Side-chain changes in a minibinder against a viral sugar transferase domain protein

The target was a nucleotide-diphospho-sugar transferase domain-containing protein from a viral metagenome.

Target sequence: MRIVCMTNDAQLPMMKNMLNSAMKSGFPMSLFHCYLLSSDKEAATYSTPAFRQITIRKLEVILENMCQDSQVLWIDNDIVLFENCLADIMRYPGSFVMQDDLWGACTGFFLVRRSRNTLLTIQNSIEYLKLRPHGVENDQHAFNAVKKGVWGIFVTLLPQDEYPNGKVYFDDNRTSKARMVHSNYLAKTADKVQRFKDINLWDESDTAFELVNKYFI

Starting minibinder sequence: DLEKLLEESEKLKKEVDELFEKNEEGEDGDDDDGDEEFEELLKLLEKFLKTKQKILKVEKKKKQ

Folding the sequences together gives this model.
Amino acid sequence: MRIVCMTNDAQLPMMKNMLNSAMKSGFPMSLFHCYLLSSDKEAATYSTPAFRQITIRKLEVILENMCQDSQVLWIDNDIVLFENCLADIMRYPGSFVMQDDLWGACTGFFLVRRSRNTLLTIQNSIEYLKLRPHGVENDQHAFNAVKKGVWGIFVTLLPQDEYPNGKVYFDDNRTSKARMVHSNYLAKTADKVQRFKDINLWDESDTAFELVNKYFI
Amino acid sequence: DLEKLLEESEKLKKEVDELFEKNEEGEDGDDDDGDEEFEELLKLLEKFLKTKQKILKVEKKKKQ
């Protein structure tokens, strides 16, 4: 199995924070395969087509890693890990084992088990986005739209109190059983950073980043 | 060179799509048993993804 993540220059501190939380929680850092997008343009100047391309790149990175390993765990940059939850996640059945984002399955934190049908589901998510070049949909919208189009796909949702999204953890204050937190439900990176700093969950040092597999794309 | 990469990408996409359609029709498109068609799908898909990465690198060079 492998753990996969991706960032541009703007989100690199957030990725380092996630990686440091994984290292402190006892994750084997050699499992991490980190993809670094070369940034020649600022994220603030990106049009909808540029965002569409970044979202498609995420799904392509996942698909490429599924070609190399039979189990892939994706972790978004705005996640803090409190414990090594790999054994717990891997006990759940299903084609996809995903954080529950309330309105749908979360593509920010999920395990995929490689099969023809899971490969096709990811490919269909890519095609969904390509057919809507001017839409506002991200990878999570695409996945939730196409997940029932492939026979035999079973999506397991992780317990909300153990794998909380930003609403469950911060707004609803369901923190006591949390194995991680996903700081989604904030639009701005700076607000996510400040939220983590306010509760002493911020470490952007290079310590964990030096221990992981890195790929420049 | 870019035209050749784009042509290769189009060809690979068609081959990958055909293998997906073939496997969808298969009852046990469940697949994870290491059959020759599944291994071929993985190889073609990886090649397609690498060709797209090459295209992106060439396009970045042109913007410099």

None of these binders was made or assayed; every structure and binding outcome was computed.

The first variant combined K13→R, N23→K and D35→Y. With these changes in place, predicted binding was far weaker than for the starting design, which remained the baseline. Binder K13, in helix 1, had formed a salt bridge with target E127. Binder N23 and loop residue D35 had engaged target R116 through a hydrogen bond and a salt bridge, respectively. The variant could not be placed reliably on the target, so its contacts were unknown, but removing an acid and adding a lysine beside an arginine plausibly traded attraction for repulsion.

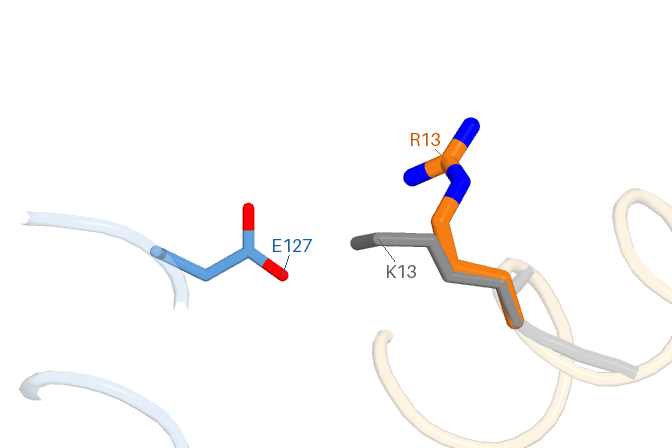
K13→R near target E127, with the variant laid onto the earlier design's pose; in close-ups the old side chain is gray, the new one orange and target residues blue. In every panel, a dashed line is a polar contact in that particular model; the discussion ignores those that don't recur across predictions.

For E8→K with K14→A, the prediction was probably no real difference in affinity, and the baseline was kept. Neither helix 1 position touched the target consistently, before or after. Binder L42 lost its contact with target C67, at no evident cost. Away from the interface, even a charge reversal seemed tolerable.

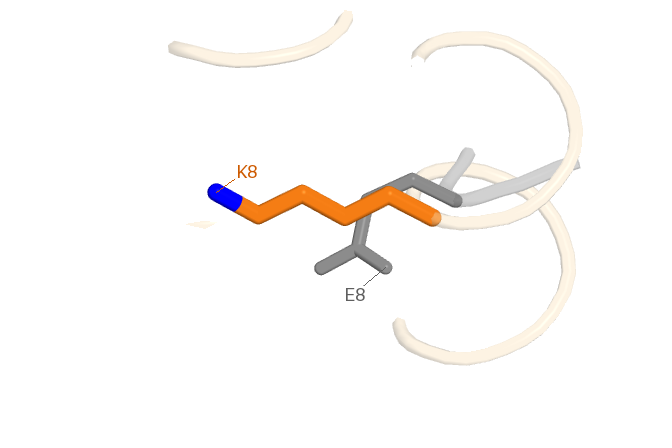
E8→K on the binder, with no target residue close enough to be drawn.

For the variant carrying D28→E, D31→N and D35→Y, the modelled interface bound far worse, and the changes were dropped. Of these binder loop residues, D28 had made no lasting contact, D31 had only grazed target R116, and D35 had formed a salt bridge with it. No dependable complex emerged. Losing negative charge near that arginine was a reasonable suspect, although D35→Y was never tried alone.

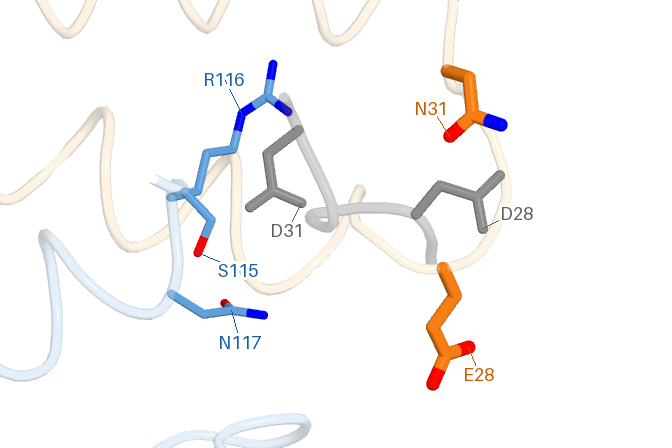
D31→N and D28→E, laid onto the earlier pose, with target S115, R116 and N117.

The variant with D35→W and L49→Y lost a great deal of predicted affinity and was set aside. Binder L49, in helix 2, had nestled against target E60, L63 and E64, where a leucine can meet both another leucine and the hydrocarbon parts of glutamates. The new binding geometry was uncertain. Tyrosine may have been too bulky there, but the D35 salt bridge to target R116 had also been removed.

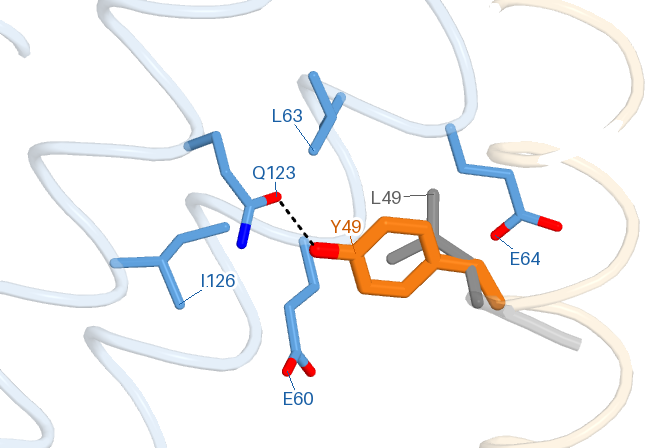
L49→Y with target E60, L63, E64, Q123 and I126.

With E37→P and K60→P in place, computed binding was much weaker than for the baseline, which stood. Binder E37 had only brushed target R116, while binder K60 had hydrogen-bonded to target S38. Both lay in helix 2. Proline lacks the backbone hydrogen that a helix uses for bonding, so a distorted helix could explain why the variant found no convincing placement.

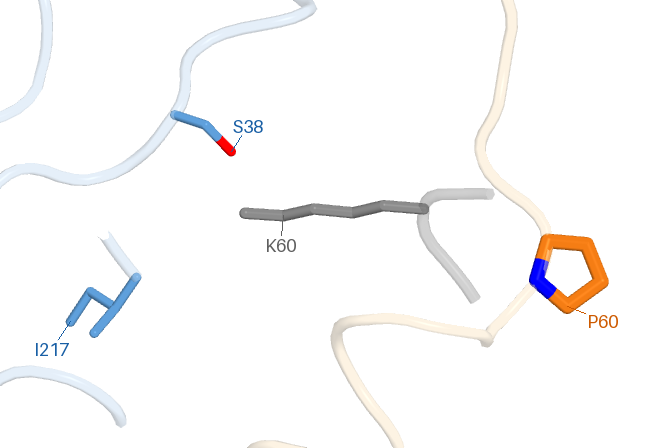
K60→P, laid onto the earlier pose, with target S38 and I217.

The reading on L49→Y with Q53→V was a large loss in predicted affinity, and neither was kept. Binder Q53 had hydrogen-bonded to target R57 and rested against target I217; a valine side chain cannot make that bond. The new contacts could not be determined. Tyrosine at binder position 49 had now fared badly with different partners, which suggested crowding without proving it.

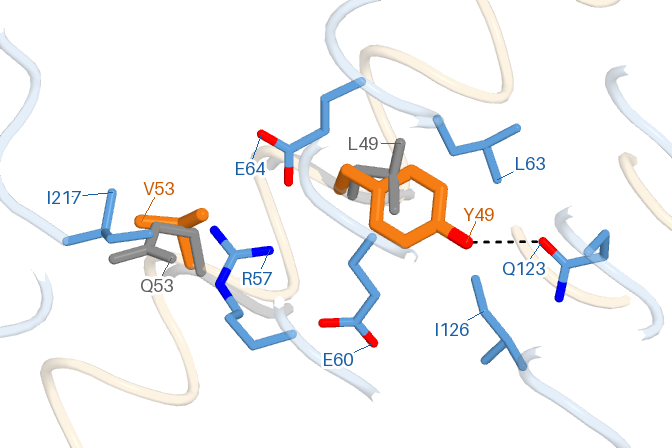
L49→Y and Q53→V with target R57, E60, L63, E64 and I217 among the residues drawn.

For the K52→N and K63→M variant, the interface was predicted to bind about the same, so the baseline stayed. Binder K52 had formed a salt bridge with target E60 but also sat near the positive target K130. Asparagine gave up both attraction and repulsion, which may have cancelled out. Binder M63 scarcely reached target E42. Among other shifts, binder F20 and L42 gained contacts with target R116 and L119, respectively, while binder K13 lost its bridge to target E127.

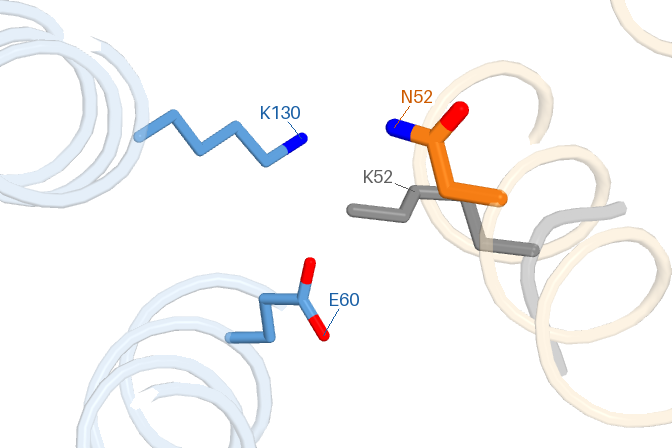
K52→N with target E60 and K130.

The variant with F38→S, K52→D and K60→D lost much of its expected affinity and was discarded. Binder F38 had laid its ring against target R114, S115, R116 and L119, a surface that small, polar serine could hardly cover. Aspartate at binder position 52 would also have faced the like charge of target E60. Without a trustworthy structure, these explanations could not be separated from each other or from the loss of binder K60.

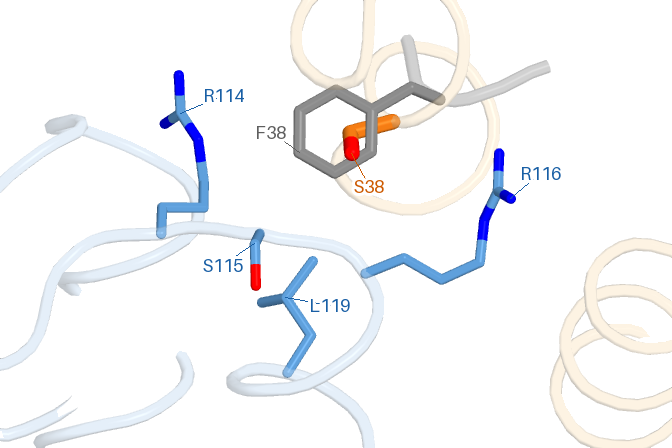
F38→S with target R114, S115, R116 and L119.

With F48→Y, K52→L and Q53→R in place, predicted binding was stronger, and this variant became the baseline. Binder R53 kept the contact with target I217 and gained a salt bridge to target E64, although it sat near the like charge of target R57. Binder L52 only skimmed target E60 and K130, shedding both charge interactions of the lysine, and binder Y48 just reached K130. The new bridge and the relief of repulsion at K130 may both have helped, but no change was isolated.

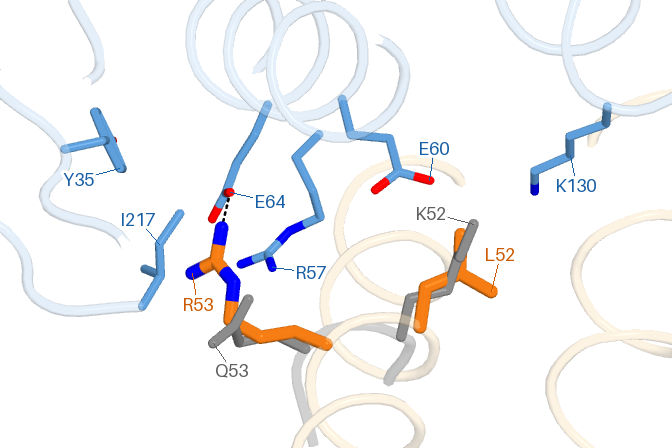
Q53→R and K52→L with target Y35, R57, E60, E64, K130 and I217.

For E24→G, D33→Y and L49→A, the prediction was a steep fall in affinity, leaving the new baseline intact. In that baseline, binder D33 formed a salt bridge with target R114, and binder E24 lightly touched target L120. The variant had no well-defined bound position. Alanine probably left the space against target E60, L63 and E64 underfilled, though the missing acid or a helix-loosening glycine could also have contributed.

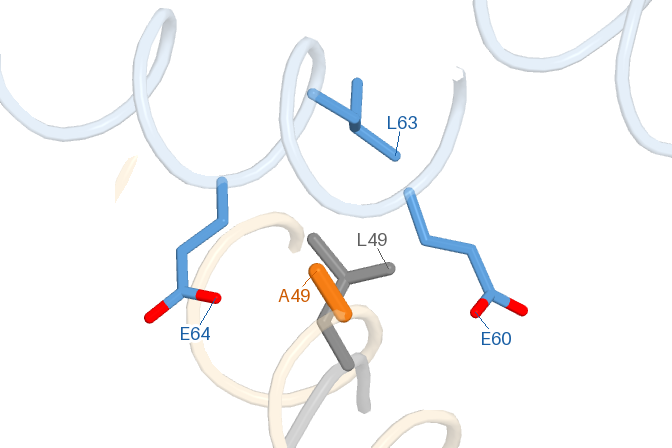
L49→A with target E60, L63 and E64.

For the variant with F20→M, D33→Q and L52→F, the computed interface bound far worse, and nothing was carried forward. Binder F20 had pressed against target L119, L120 and Q123. Flexible methionine may have covered that surface less well than a rigid ring, and glutamine could not reproduce the salt bridge from binder D33 to target R114. The complex was too uncertain to show whether binder F52 fitted.

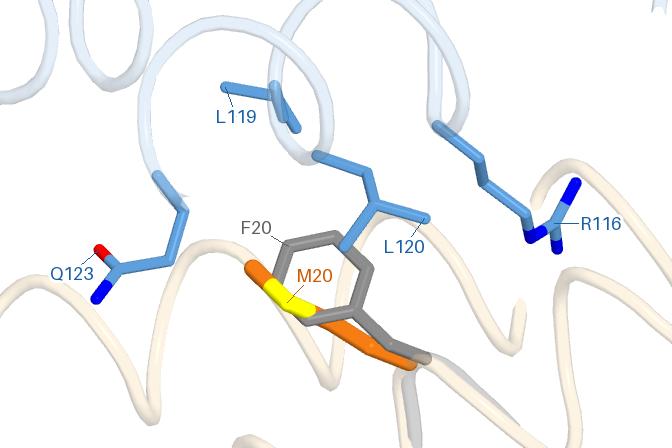
F20→M, laid onto the earlier pose, with target R116, L119, L120 and Q123.

The D33→N and F38→H variant lost predicted affinity heavily and was not retained. Both changes roughly preserved shape while altering chemistry: asparagine removed the charge facing target R114, and histidine offered a smaller, more polar ring to target R114, S115, R116 and L119. No reliable arrangement was found, suggesting that approximate shape was not enough in at least one of these places.

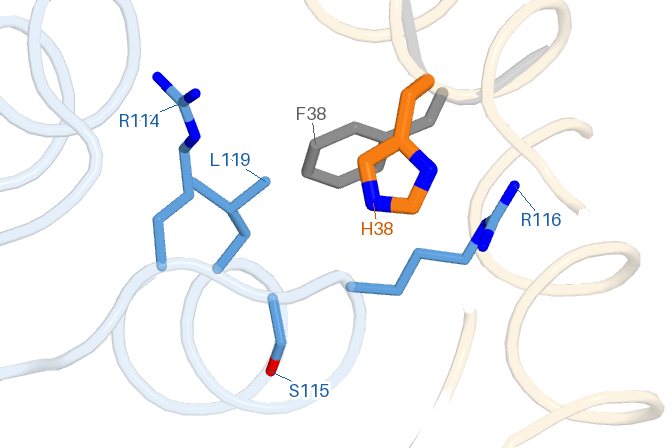
F38→H, laid onto the earlier pose, with target R114, S115, R116 and L119.

With K13→Q, D28→Q and E46→Y in place, modelled binding was about the same as for the baseline, which was kept. Binder Q13 gave up the salt bridge to target E127, and binder position 28 still made no regular contact. Binder E46 had touched target C67 and hydrogen-bonded to Q68, whereas tyrosine lay across target E64, C67 and Q68. Broader packing may have offset the lost polar bonds, or those bonds may have mattered little.

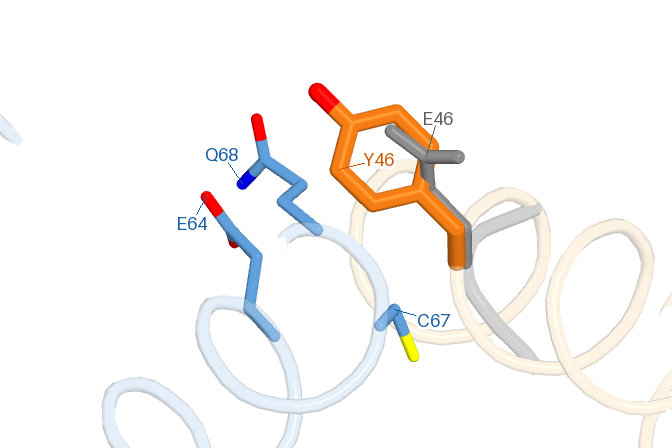
E46→Y with target E64, C67 and Q68.

The reading on F20→Y, L49→K and K60→L was a large predicted loss, so the baseline held. The variant could not be positioned with confidence. Lysine at binder position 49 might have looked suited to target E60 and E64, but it would also have brought a charge against hydrophobic L63. The hydroxyl added near target L119 and L120, and the removal of a hydrogen bond to target S38, were other possible costs.

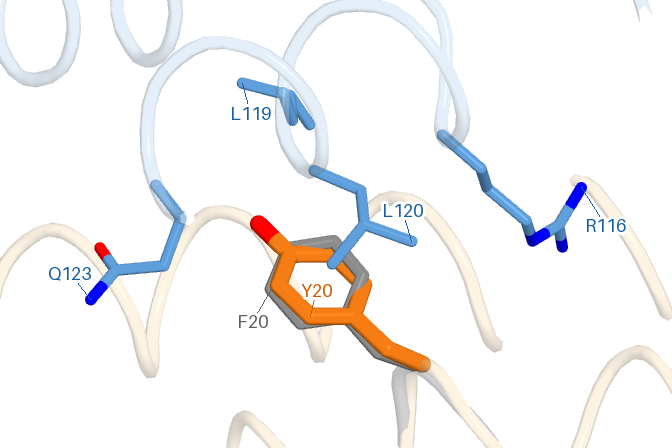
F20→Y, laid onto the earlier pose, with target R116, L119, L120 and Q123.

For the N23→I and L56→E variant, the interface was predicted to bind better, and both changes entered the baseline. Binder L56 had simply leaned on target R57; glutamate formed a salt bridge with it and a hydrogen bond to target Q53. Binder I23 lost the asparagine's hydrogen bond to target R116 but still lay against that residue, now joined by binder F20. Better charge pairing and closer packing were both plausible contributors. The gain came despite the loss of the bridge between binder K13 and target E127.

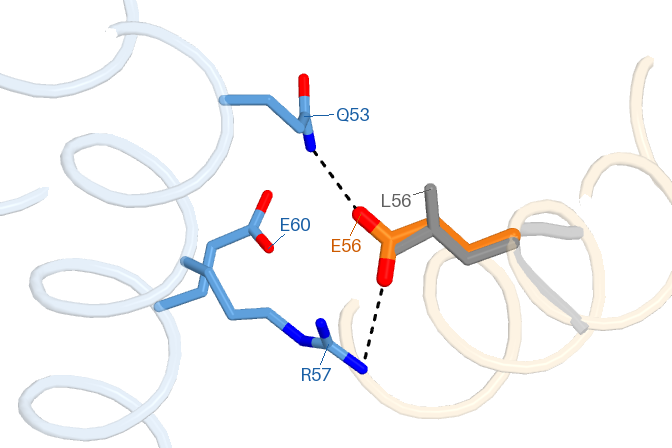
L56→E with target Q53, R57 and E60.

The variant with F20→W, L41→M and E56→D showed a sharp loss of computed affinity and was rejected. Binder W20 gained a hydrogen bond to target Q123 but lost the contact with target L120 and a backbone hydrogen bond to R116. The shorter binder D56 kept the bridge to target R57 but no longer bonded to target Q53, and binder M41 was marginal to the interface. Binder F38 also lost touch with target R114. New contacts appeared along helix 2, so the contacts did not fully explain a loss this large.

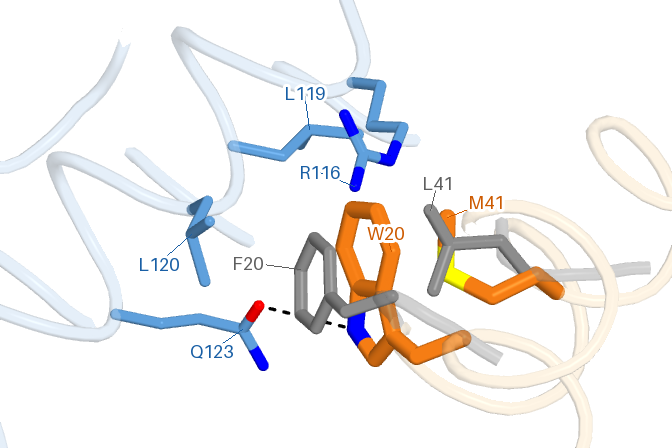
F20→W and L41→M with target R116, L119, L120 and Q123.

The best design overall carried N23→I, F48→Y, K52→L, Q53→R and L56→E. It had a confidently modelled interface and was predicted to bind better than the starting design.

Final sequence: DLEKLLEESEKLKKEVDELFEKIEEGEDGDDDDGDEEFEELLKLLEKYLKTLRKIEKVEKKKKQ

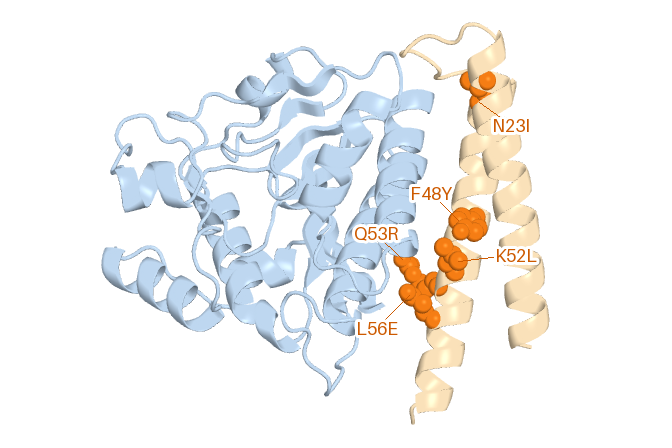
The whole final complex, with the target pale blue, the binder pale orange and the side chains that differ from the start as orange spheres.

Against this target, the predictions favored a hydrophobic core spread over both binder helices. Binder F20 and F38 covered the target region around R116 and L119, while binder L42, L45 and L49 lined the target helix bearing L63 and C67. Phenylalanine was the supported choice at positions 20 and 38, and leucine at 49: every variant replacing one of them was predicted to bind far worse, although each carried other changes too.

Around that core, the predictions favored complementary charges: binder R53 for target E64, binder E56 for target R57 and Q53, and acidic binder residues such as D33 and E24 for target R114 and R116. Nonpolar side chains were accepted at binder positions 23 and 52, and positions 8, 13, 14, 28, 46 and 63 appeared tolerant. The changes to avoid, on this computed evidence, were removing the binder's loop acids at 33 or 35, putting prolines in helix 2, and altering the size or polarity of F20, F38 or L49.